User: The target is a type III secretion system chaperone from Gammaproteobacteria.

Target sequence: MLNIIYRLYDALGLEIDGDEPALVIDNELTVYFKESDDCLEMCCPVGPLPTDVSRLYKALQLNYCGPVVLATDAENTVLLALLRFADSCLASELESGLQQLIATTRHLRKTIIES

Starting antibody Fv, each chain numbered sequentially: VH: EVQLVESGGGLVQPGGSLRLSCAASGFNLKYQTINWVRQAPGKGLEWVGEILRPGKGFTTHYAESVKGRFTISRDDSKNSLYLQMNSLKTEDTAVYYCARIRRHLKDIGLHYVYFDPWGQGTTVTVSS VL: DIVMTQTPLSLSVTPGQPASISCKSSQSLVDSNGSTYLNWVLQKPGQSPQRLIYEVSNLASGVPDRFSGSGSGTDFTLKISRVEAEDVGVYYCMQLLGLPTFGQGTKLEIK

A model of the two together, with the target as the first chain:
């Protein structure tokens, strides 16, 4: 449960901070972690869920072509970006995935949320 | 709430010894790098030393002015660390603070770095 | 060791007027990744030091926006646009690129 997240923090050069299940980037983005049986999930809120169909189609098209999964919360109010990893993955793979998640989220904020 | 609380200060004669404690609450010291900083009466802040997190092998570093006389150690079972001060001199008179160094990501490979929290301080007076 | 030099060492300001504090380091505070390890710390009378500004210009939580930080490389500035009575204390710049070092401190007082 906590071991893989702590290894990620150490690889990122961060002091481990007991009970925080979230990683803040540049005071801008928050990445939440959720563990299940054999899976670690990274979740980054992108912004308010767009209401127009063309932006929703763009989000769905990214699910087809890319490793980052776009979804909505249970209330359909927030666009979420997700990555999932096997429990056995290396800290370097988590770091690379986190980099990809952050870059994708920033891109989406500029192209889908702000446009 | 995240806190650091120093204790063990007092009056001691030159050449004497004293052990300060730094107790953490609201977070686990086990994985942290902690620093000691002191402030002589009416003077500015002076770094004393550090003990690095486990990923860095618990390495310690000290200011030249205290090297060989001061030792930082930790007791994870008590969520505390200690500053053992030996061969004390009058110039060691100060308020002693412990402080946690924090790193937050600005981006992958880029960090914001600062001390947070600072303790309340404990006063050491070295006087005959 | 990296030497941090603050000017002025003392500053007396009429409430509502601006204040400016300079900090110079003996070497660049930018690491190989591009991070700048310059912080400002405030020690209010009778209190322990507290975080004010991190990485040159980022305000710590709860710090009013009348505070600002700027600078690069070796030259840094802390500004208060309108000084208030609660701003009294000693301001330190500090660096965390190498072993931590502090400026001498700047005592801010109200006239």
């Amino acid at each position: 449960m906590l071991n893989i997240i702590y290894r990620l923090y150490d690889a990122l050069g961060l002091e481990i901070d007991g009970d925080e299940p979230a990683l803040v980037i540049d005071n801008e983005l928050t990445v939440y972690f959720k563990e299940s049986d054999d899976c670690l999930e990274m979740c980054c809120p992108v912004g308010p869920l767009p209401t127009d169909v063309s932006r929703l189609y763009k989000a769905l098209q990214l699910n087809y072509c890319g490793p980052v999964v776009l979804a909505t919360d249970a209330e359909n109010t927030v666009l979420l970006a997700l990555l999932r990893f096997a429990d056995s993955c290396l800290a370097s793979e988590l770091e690379s995935g986190l980099q990809q998640l952050i870059a994708t989220t920033r891109h989406l904020r500029k192209t889908i949320i702000e446009s | 709430e995240v806190q650091l609380v120093e204790s063990g200060g007092g009056l001691v004669q030159p050449g004497g010894s004293l052990r300060l404690s730094c107790a953490a609450s609201g977070f686990n010291l086990k994985y942290q790098t902690i620093n000691w900083v002191r402030q002589a009466p009416g003077k500015g802040l002076e770094w004393v030393g550090e003990i690095l997190r486990p990923g860095k092998g618990f390495t310690t570093h000290y200011a030249e002015s205290v090297k060989g006389r001061f030792t930082i150690s930790r007791d994870d079972s008590k969520n505390s660390l200690y500053l053992q001060m030996n061969s004390l001199k009058t110039e060691d008179t100060a308020v002693y603070y412990c402080a946690r160094i924090r790193r937050h990501l600005k981006d992958i490979g880029l960090h914001y770095v600062y001390f947070d929290p600072w303790g309340q301080g404990t006063t050491v007076t070295v006087s005959s | 060791d990296i030497v941090m030099t603050q000017t002025p060492l003392s500053l007396s300001v009429t409430p509502g007027q601006p204040a400016s504090i300079s900090c110079k380091s003996s070497q660049s505070l930018v690491d190989s990744n591009g991070s700048t390890y310059l912080n400002w710390v405030l020690q209010k009378p009778g209190q322990s030091p507290q975080r004010l500004i991190y990485e040159v210009s980022n305000l710590a939580s709860g710090v009013p926006d009348r505070f600002s930080g700027s600078g690069s490389g070796t030259d840094f500035t802390l500004k208060i646009s309108r000084v208030e009575a609660e701003d009294v204390g000693v301001y330190y710049c500090m660096q965390l690129l190498g072993l931590p070092t502090f400026g001498q401190g700047t005592k801010l007082e109200i006239k």

Advisor: All structures and outcomes here are computed predictions, with no binding measurements behind them.

User: What does the first step, VL Y54V, do?

Advisor: It is predicted to bind worse, so the starting design remains the reference. VL Tyr54, a framework residue, hydrogen-bonds to target Asn27. Valine is shorter and has no hydroxyl, and with it the antibody cannot be placed reliably on the target. Losing that bond is a plausible cause.

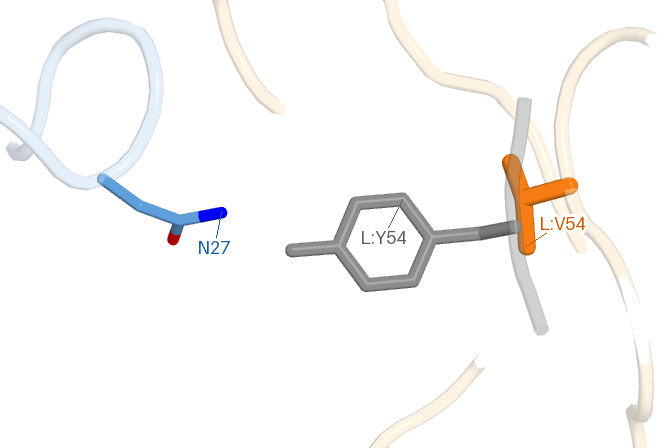
VL Y54V beside target Asn27, with the old side chain gray, the new one orange and target residues blue. Here and below, any dashes link polar atoms that lie close in one sampled model; only those that persist from model to model count as bonds in the text.

User: How about VH R103K+Y112H?

Advisor: This pair is far inferior by the score. In the reference's CDR-H3, VH Arg103 forms a salt bridge with target Glu15, and VH Tyr112 hydrogen-bonds to and rests against target Asp26. Lysine keeps the charge and histidine a ring, but both have less reach. The variant's pose is uncertain, and neither substitution can be blamed alone.

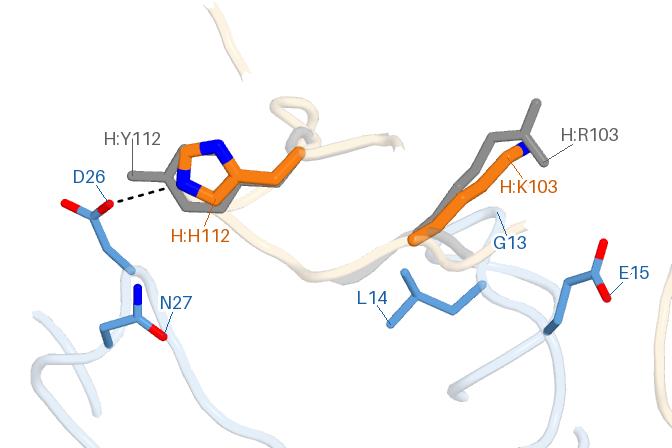
VH R103K+Y112H with target Glu15, Asp26 and their neighbors.

User: And VH R53K + VL Y54N?

Advisor: Predicted binding is far worse. VH Arg53 in CDR-H2 pairs with target Asp10 and lies against target Glu15, while VL Tyr54 reaches target Asn27. Shorter side chains may disturb both sites at once, though no dependable pose emerges to show it.

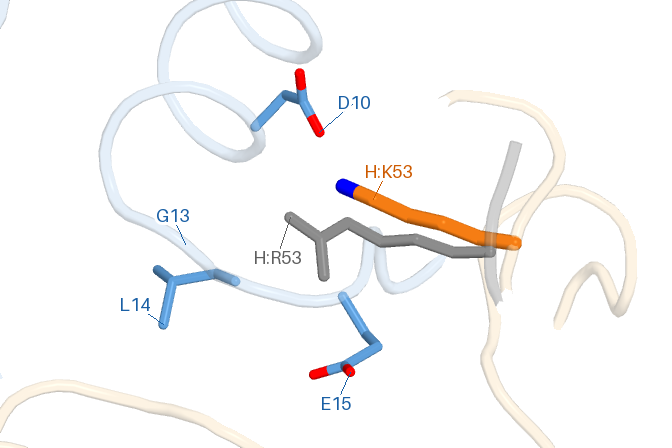
VH R53K, overlaid on the reference pose, near target Asp10 and Glu15.

User: What happens with VH H104Q+D107E?

Advisor: It is superior by the score and becomes the reference. In CDR-H3, VH His104 only grazes target Leu14, whereas glutamine hydrogen-bonds to target Asn27. VH Glu107 keeps the aspartate's salt bridge to target Arg106, although it sits near the like-charged target Asp26. Elsewhere, VH Leu105 loses its packing with target Leu12, and VH Ile108 with target Ile102. The new hydrogen bond may outweigh these costs, but the two substitutions are not assessed separately.

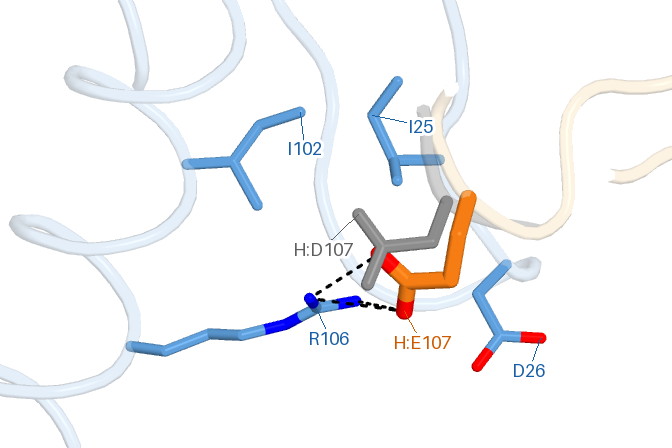
VH D107E among target Ile25, Asp26, Ile102 and Arg106.

User: What does VH T33S+R100G+I108V do?

Advisor: It is predicted to bind worse and is dropped. Glycine removes the salt bridge from VH Arg100 in CDR-H3 to target Asp17. VH Ser33 brushes target Glu15 as threonine does, and VH Val108 keeps isoleucine's contacts with target Leu12, Glu95, Leu98 and Gln99. The missing salt bridge is the likeliest cause, though the smaller valine could contribute.

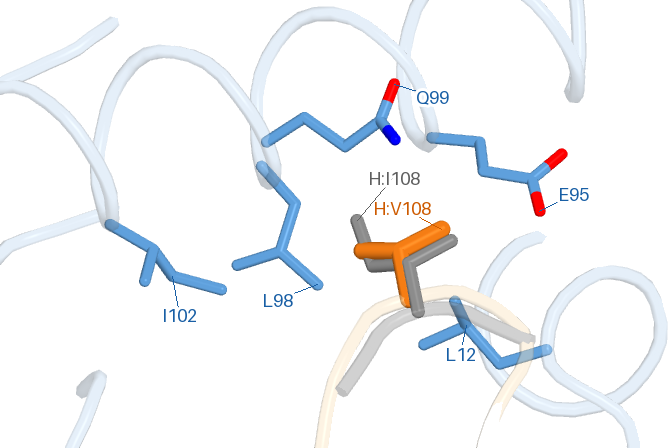
VH I108V with target Leu12, Glu95, Leu98, Gln99 and Ile102.

User: And VH Y112A alone?

Advisor: By the score it is far inferior. Alanine removes both the ring and the hydroxyl that bonds to target Asp26, and the complex has no trustworthy arrangement. This step isolates VH Tyr112 as important, without showing which of the two features matters more.

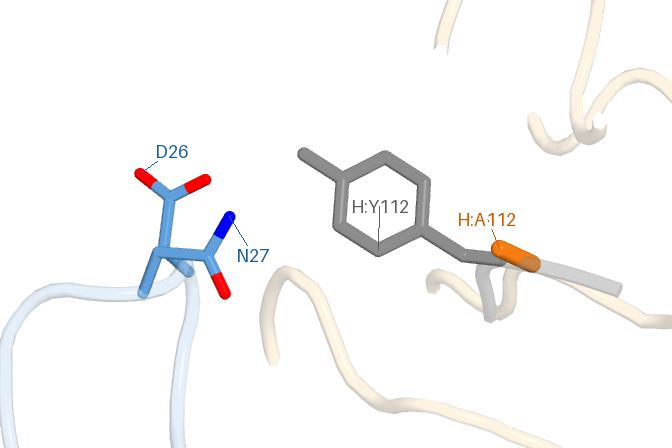
VH Y112A beside target Asp26 and Asn27.

User: How does VH N28H+Y31H+R100K fare?

Advisor: It is about level by the score, so the reference stands. In CDR-H1, VH position 28 stays at the interface's fringe, while VH His31 only skims target Tyr6 and Ile16, against which tyrosine packs. VH Lys100 keeps the salt bridge to target Asp17, suggesting that positive charge matters more here than arginine's shape.

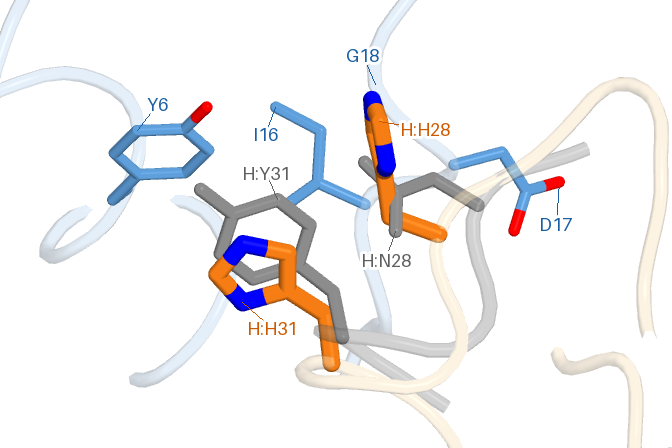
VH N28H+Y31H with target Tyr6, Ile16, Asp17 and Gly18.

User: What about VH Y31S+R103I + VL Y54H?

Advisor: This variant is expected to bind worse. VH Ser31 trades tyrosine's packing for a hydrogen bond to the backbone of target Ile16. VH Ile103 leans on target Leu14 instead of pairing with target Glu15. VL His54 makes no lasting contact, and VH Gln104 also lets go of target Asn27. The lost polar contacts probably outweigh the gains, which include VH Ile108 meeting target Ile102 again.

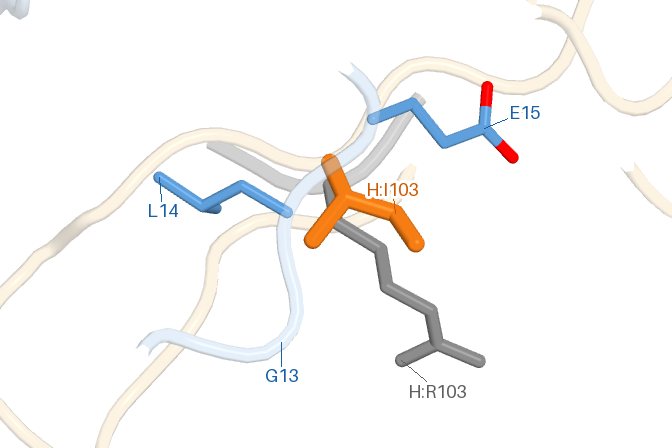
VH R103I beside target Gly13, Leu14 and Glu15.

User: And VH R103H?

Advisor: It is predicted to bind better and is carried forward. Arginine's salt bridge to target Glu15 goes, but VH His103 still packs against that residue and hydrogen-bonds to it through both side chain and backbone. A compact hydrogen-bonding ring seems to suit this spot better than a long, charged side chain.

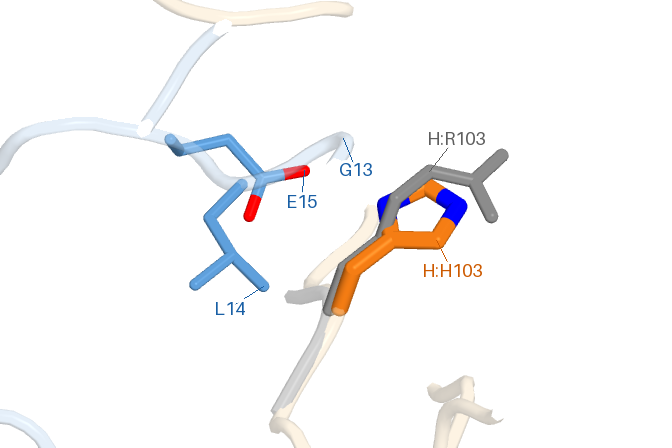
VH R103H beside target Gly13, Leu14 and Glu15.

User: What comes of VH Q32N+P54E+L110Q?

Advisor: The trio is superior by the score, giving a new reference. VH Asn32 in CDR-H1 keeps glutamine's hydrogen bond to the backbone of target Ile16 and adds packing against target Glu15. VH positions 54 and 110 make no consistent target contact before or after. A closer fit of the shorter amide could explain the gain, but indirect effects from the other two remain possible.

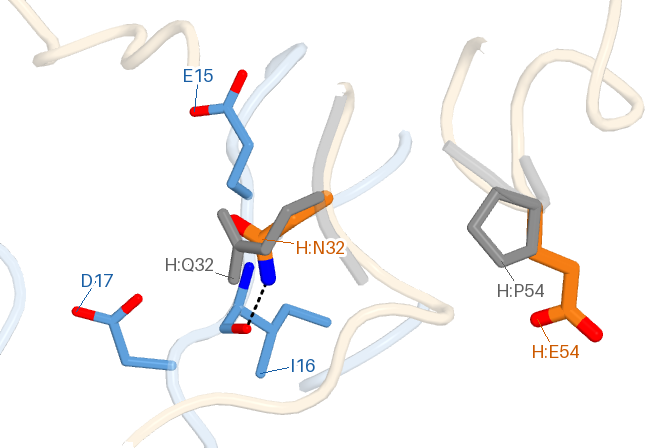
VH Q32N+P54E with target Glu15, Ile16 and Asp17.

User: How about VH K106H+E107Y?

Advisor: It is predicted to bind far worse. VH Lys106 in CDR-H3 only lightly touches target Ile25, Asp26 and Arg106, while VH Glu107 forms a salt bridge with that arginine. Tyrosine cannot supply the negative charge, which is a likely cost, but the variant's pose is too uncertain to confirm it.

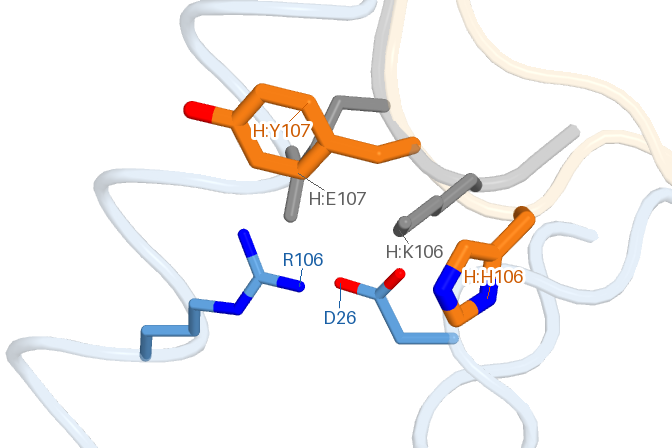
VH K106H+E107Y near target Asp26 and Arg106.

User: And VH K106D+H111M?

Advisor: That pair is far inferior by the score. Methionine cannot replace the hydrogen bond from VH His111 to the backbone of target Leu12, and VH Asp106 might repel target Asp26. Both are inferences, since no reliable binding mode is found.

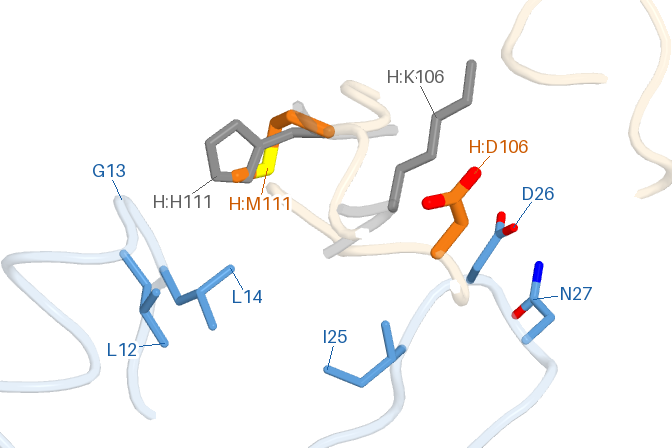
VH K106D+H111M, overlaid on the reference pose, with target Leu12, Asp26 and their neighbors.

User: What does VH G55Y do?

Advisor: Modelled binding is worse. VH Gly55 in CDR-H2 scarcely meets target Asp10, whereas tyrosine packs against it, so the contacts do not explain the decline. The loop may need glycine's flexibility, or the ring may shield the carboxylate from water.

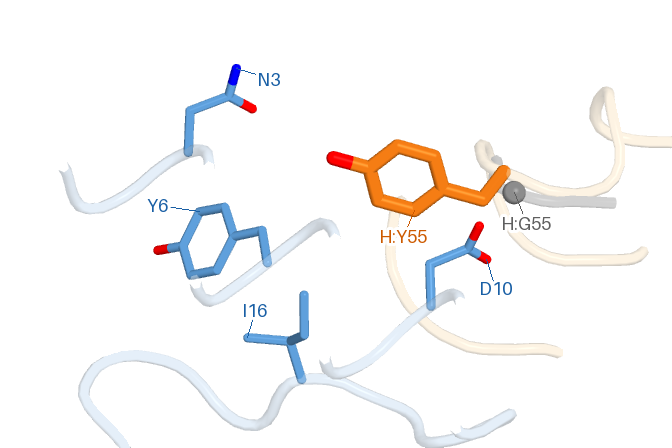
VH G55Y with target Asn3, Tyr6, Asp10 and Ile16.

User: And VH H103R+I108V?

Advisor: It is inferior by the score, leaving the reference unchanged. VH Arg103 restores the salt bridge to target Glu15 in place of histidine's side-chain hydrogen bond, and VH Val108 touches the same residues as isoleucine. This agrees with the earlier preference for histidine, although valine's share is unknown.

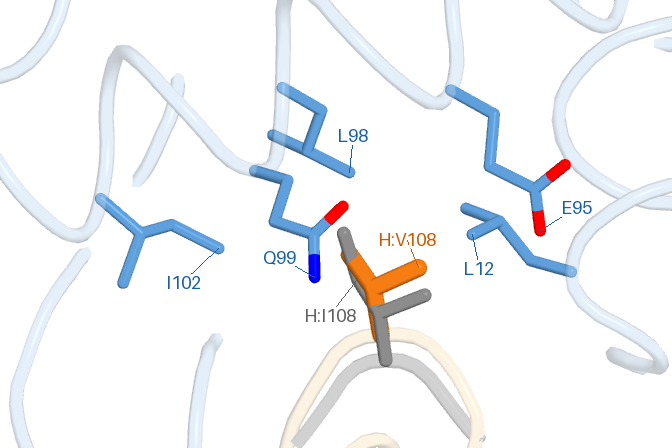
VH I108V among target Leu12, Glu95, Leu98, Gln99 and Ile102.

User: Which design is best overall?

Advisor: The one carrying VH Q32N+P54E+R103H+H104Q+D107E+L110Q. It is predicted to bind far better than the start, and its interface is modelled with confidence.

Its sequence: VH: EVQLVESGGGLVQPGGSLRLSCAASGFNLKYNTINWVRQAPGKGLEWVGEILREGKGFTTHYAESVKGRFTISRDDSKNSLYLQMNSLKTEDTAVYYCARIRHQLKEIGQHYVYFDPWGQGTTVTVSS VL: DIVMTQTPLSLSVTPGQPASISCKSSQSLVDSNGSTYLNWVLQKPGQSPQRLIYEVSNLASGVPDRFSGSGSGTDFTLKISRVEAEDVGVYYCMQLLGLPTFGQGTKLEIK

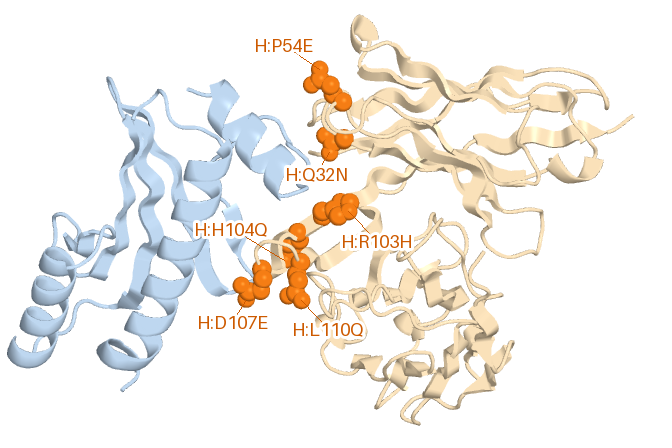
The whole final complex, with the target pale blue, the binder pale orange and side chains that differ from the start as orange spheres.

User: What does this target want from a binder?

Advisor: The predictions favor complementary charges: VH Arg53 against target Asp10, VH Arg102 and a basic VH position 100 against target Asp17, and an acidic VH position 107 against target Arg106. Aliphatic side chains supply packing, with VH Leu105 on target Leu14, Leu23 and Ile25, and VH Ile108 on the target's helices around Leu12 and Leu98.

They also favor hydrogen-bonding side chains of the appropriate length. VH His103 meets target Glu15, VH Asn32 and His111 bond to the target backbone, VH Tyr112 reaches target Asp26, and VH Gln104 and VL Tyr54 share target Asn27.

The predictions argue against shrinking either of those tyrosines or putting tyrosine at VH position 55. Less certainly, because the evidence comes from combined substitutions, they disfavor removing the charge at VH positions 100 and 107 or replacing VH Arg53, Lys106 or His111.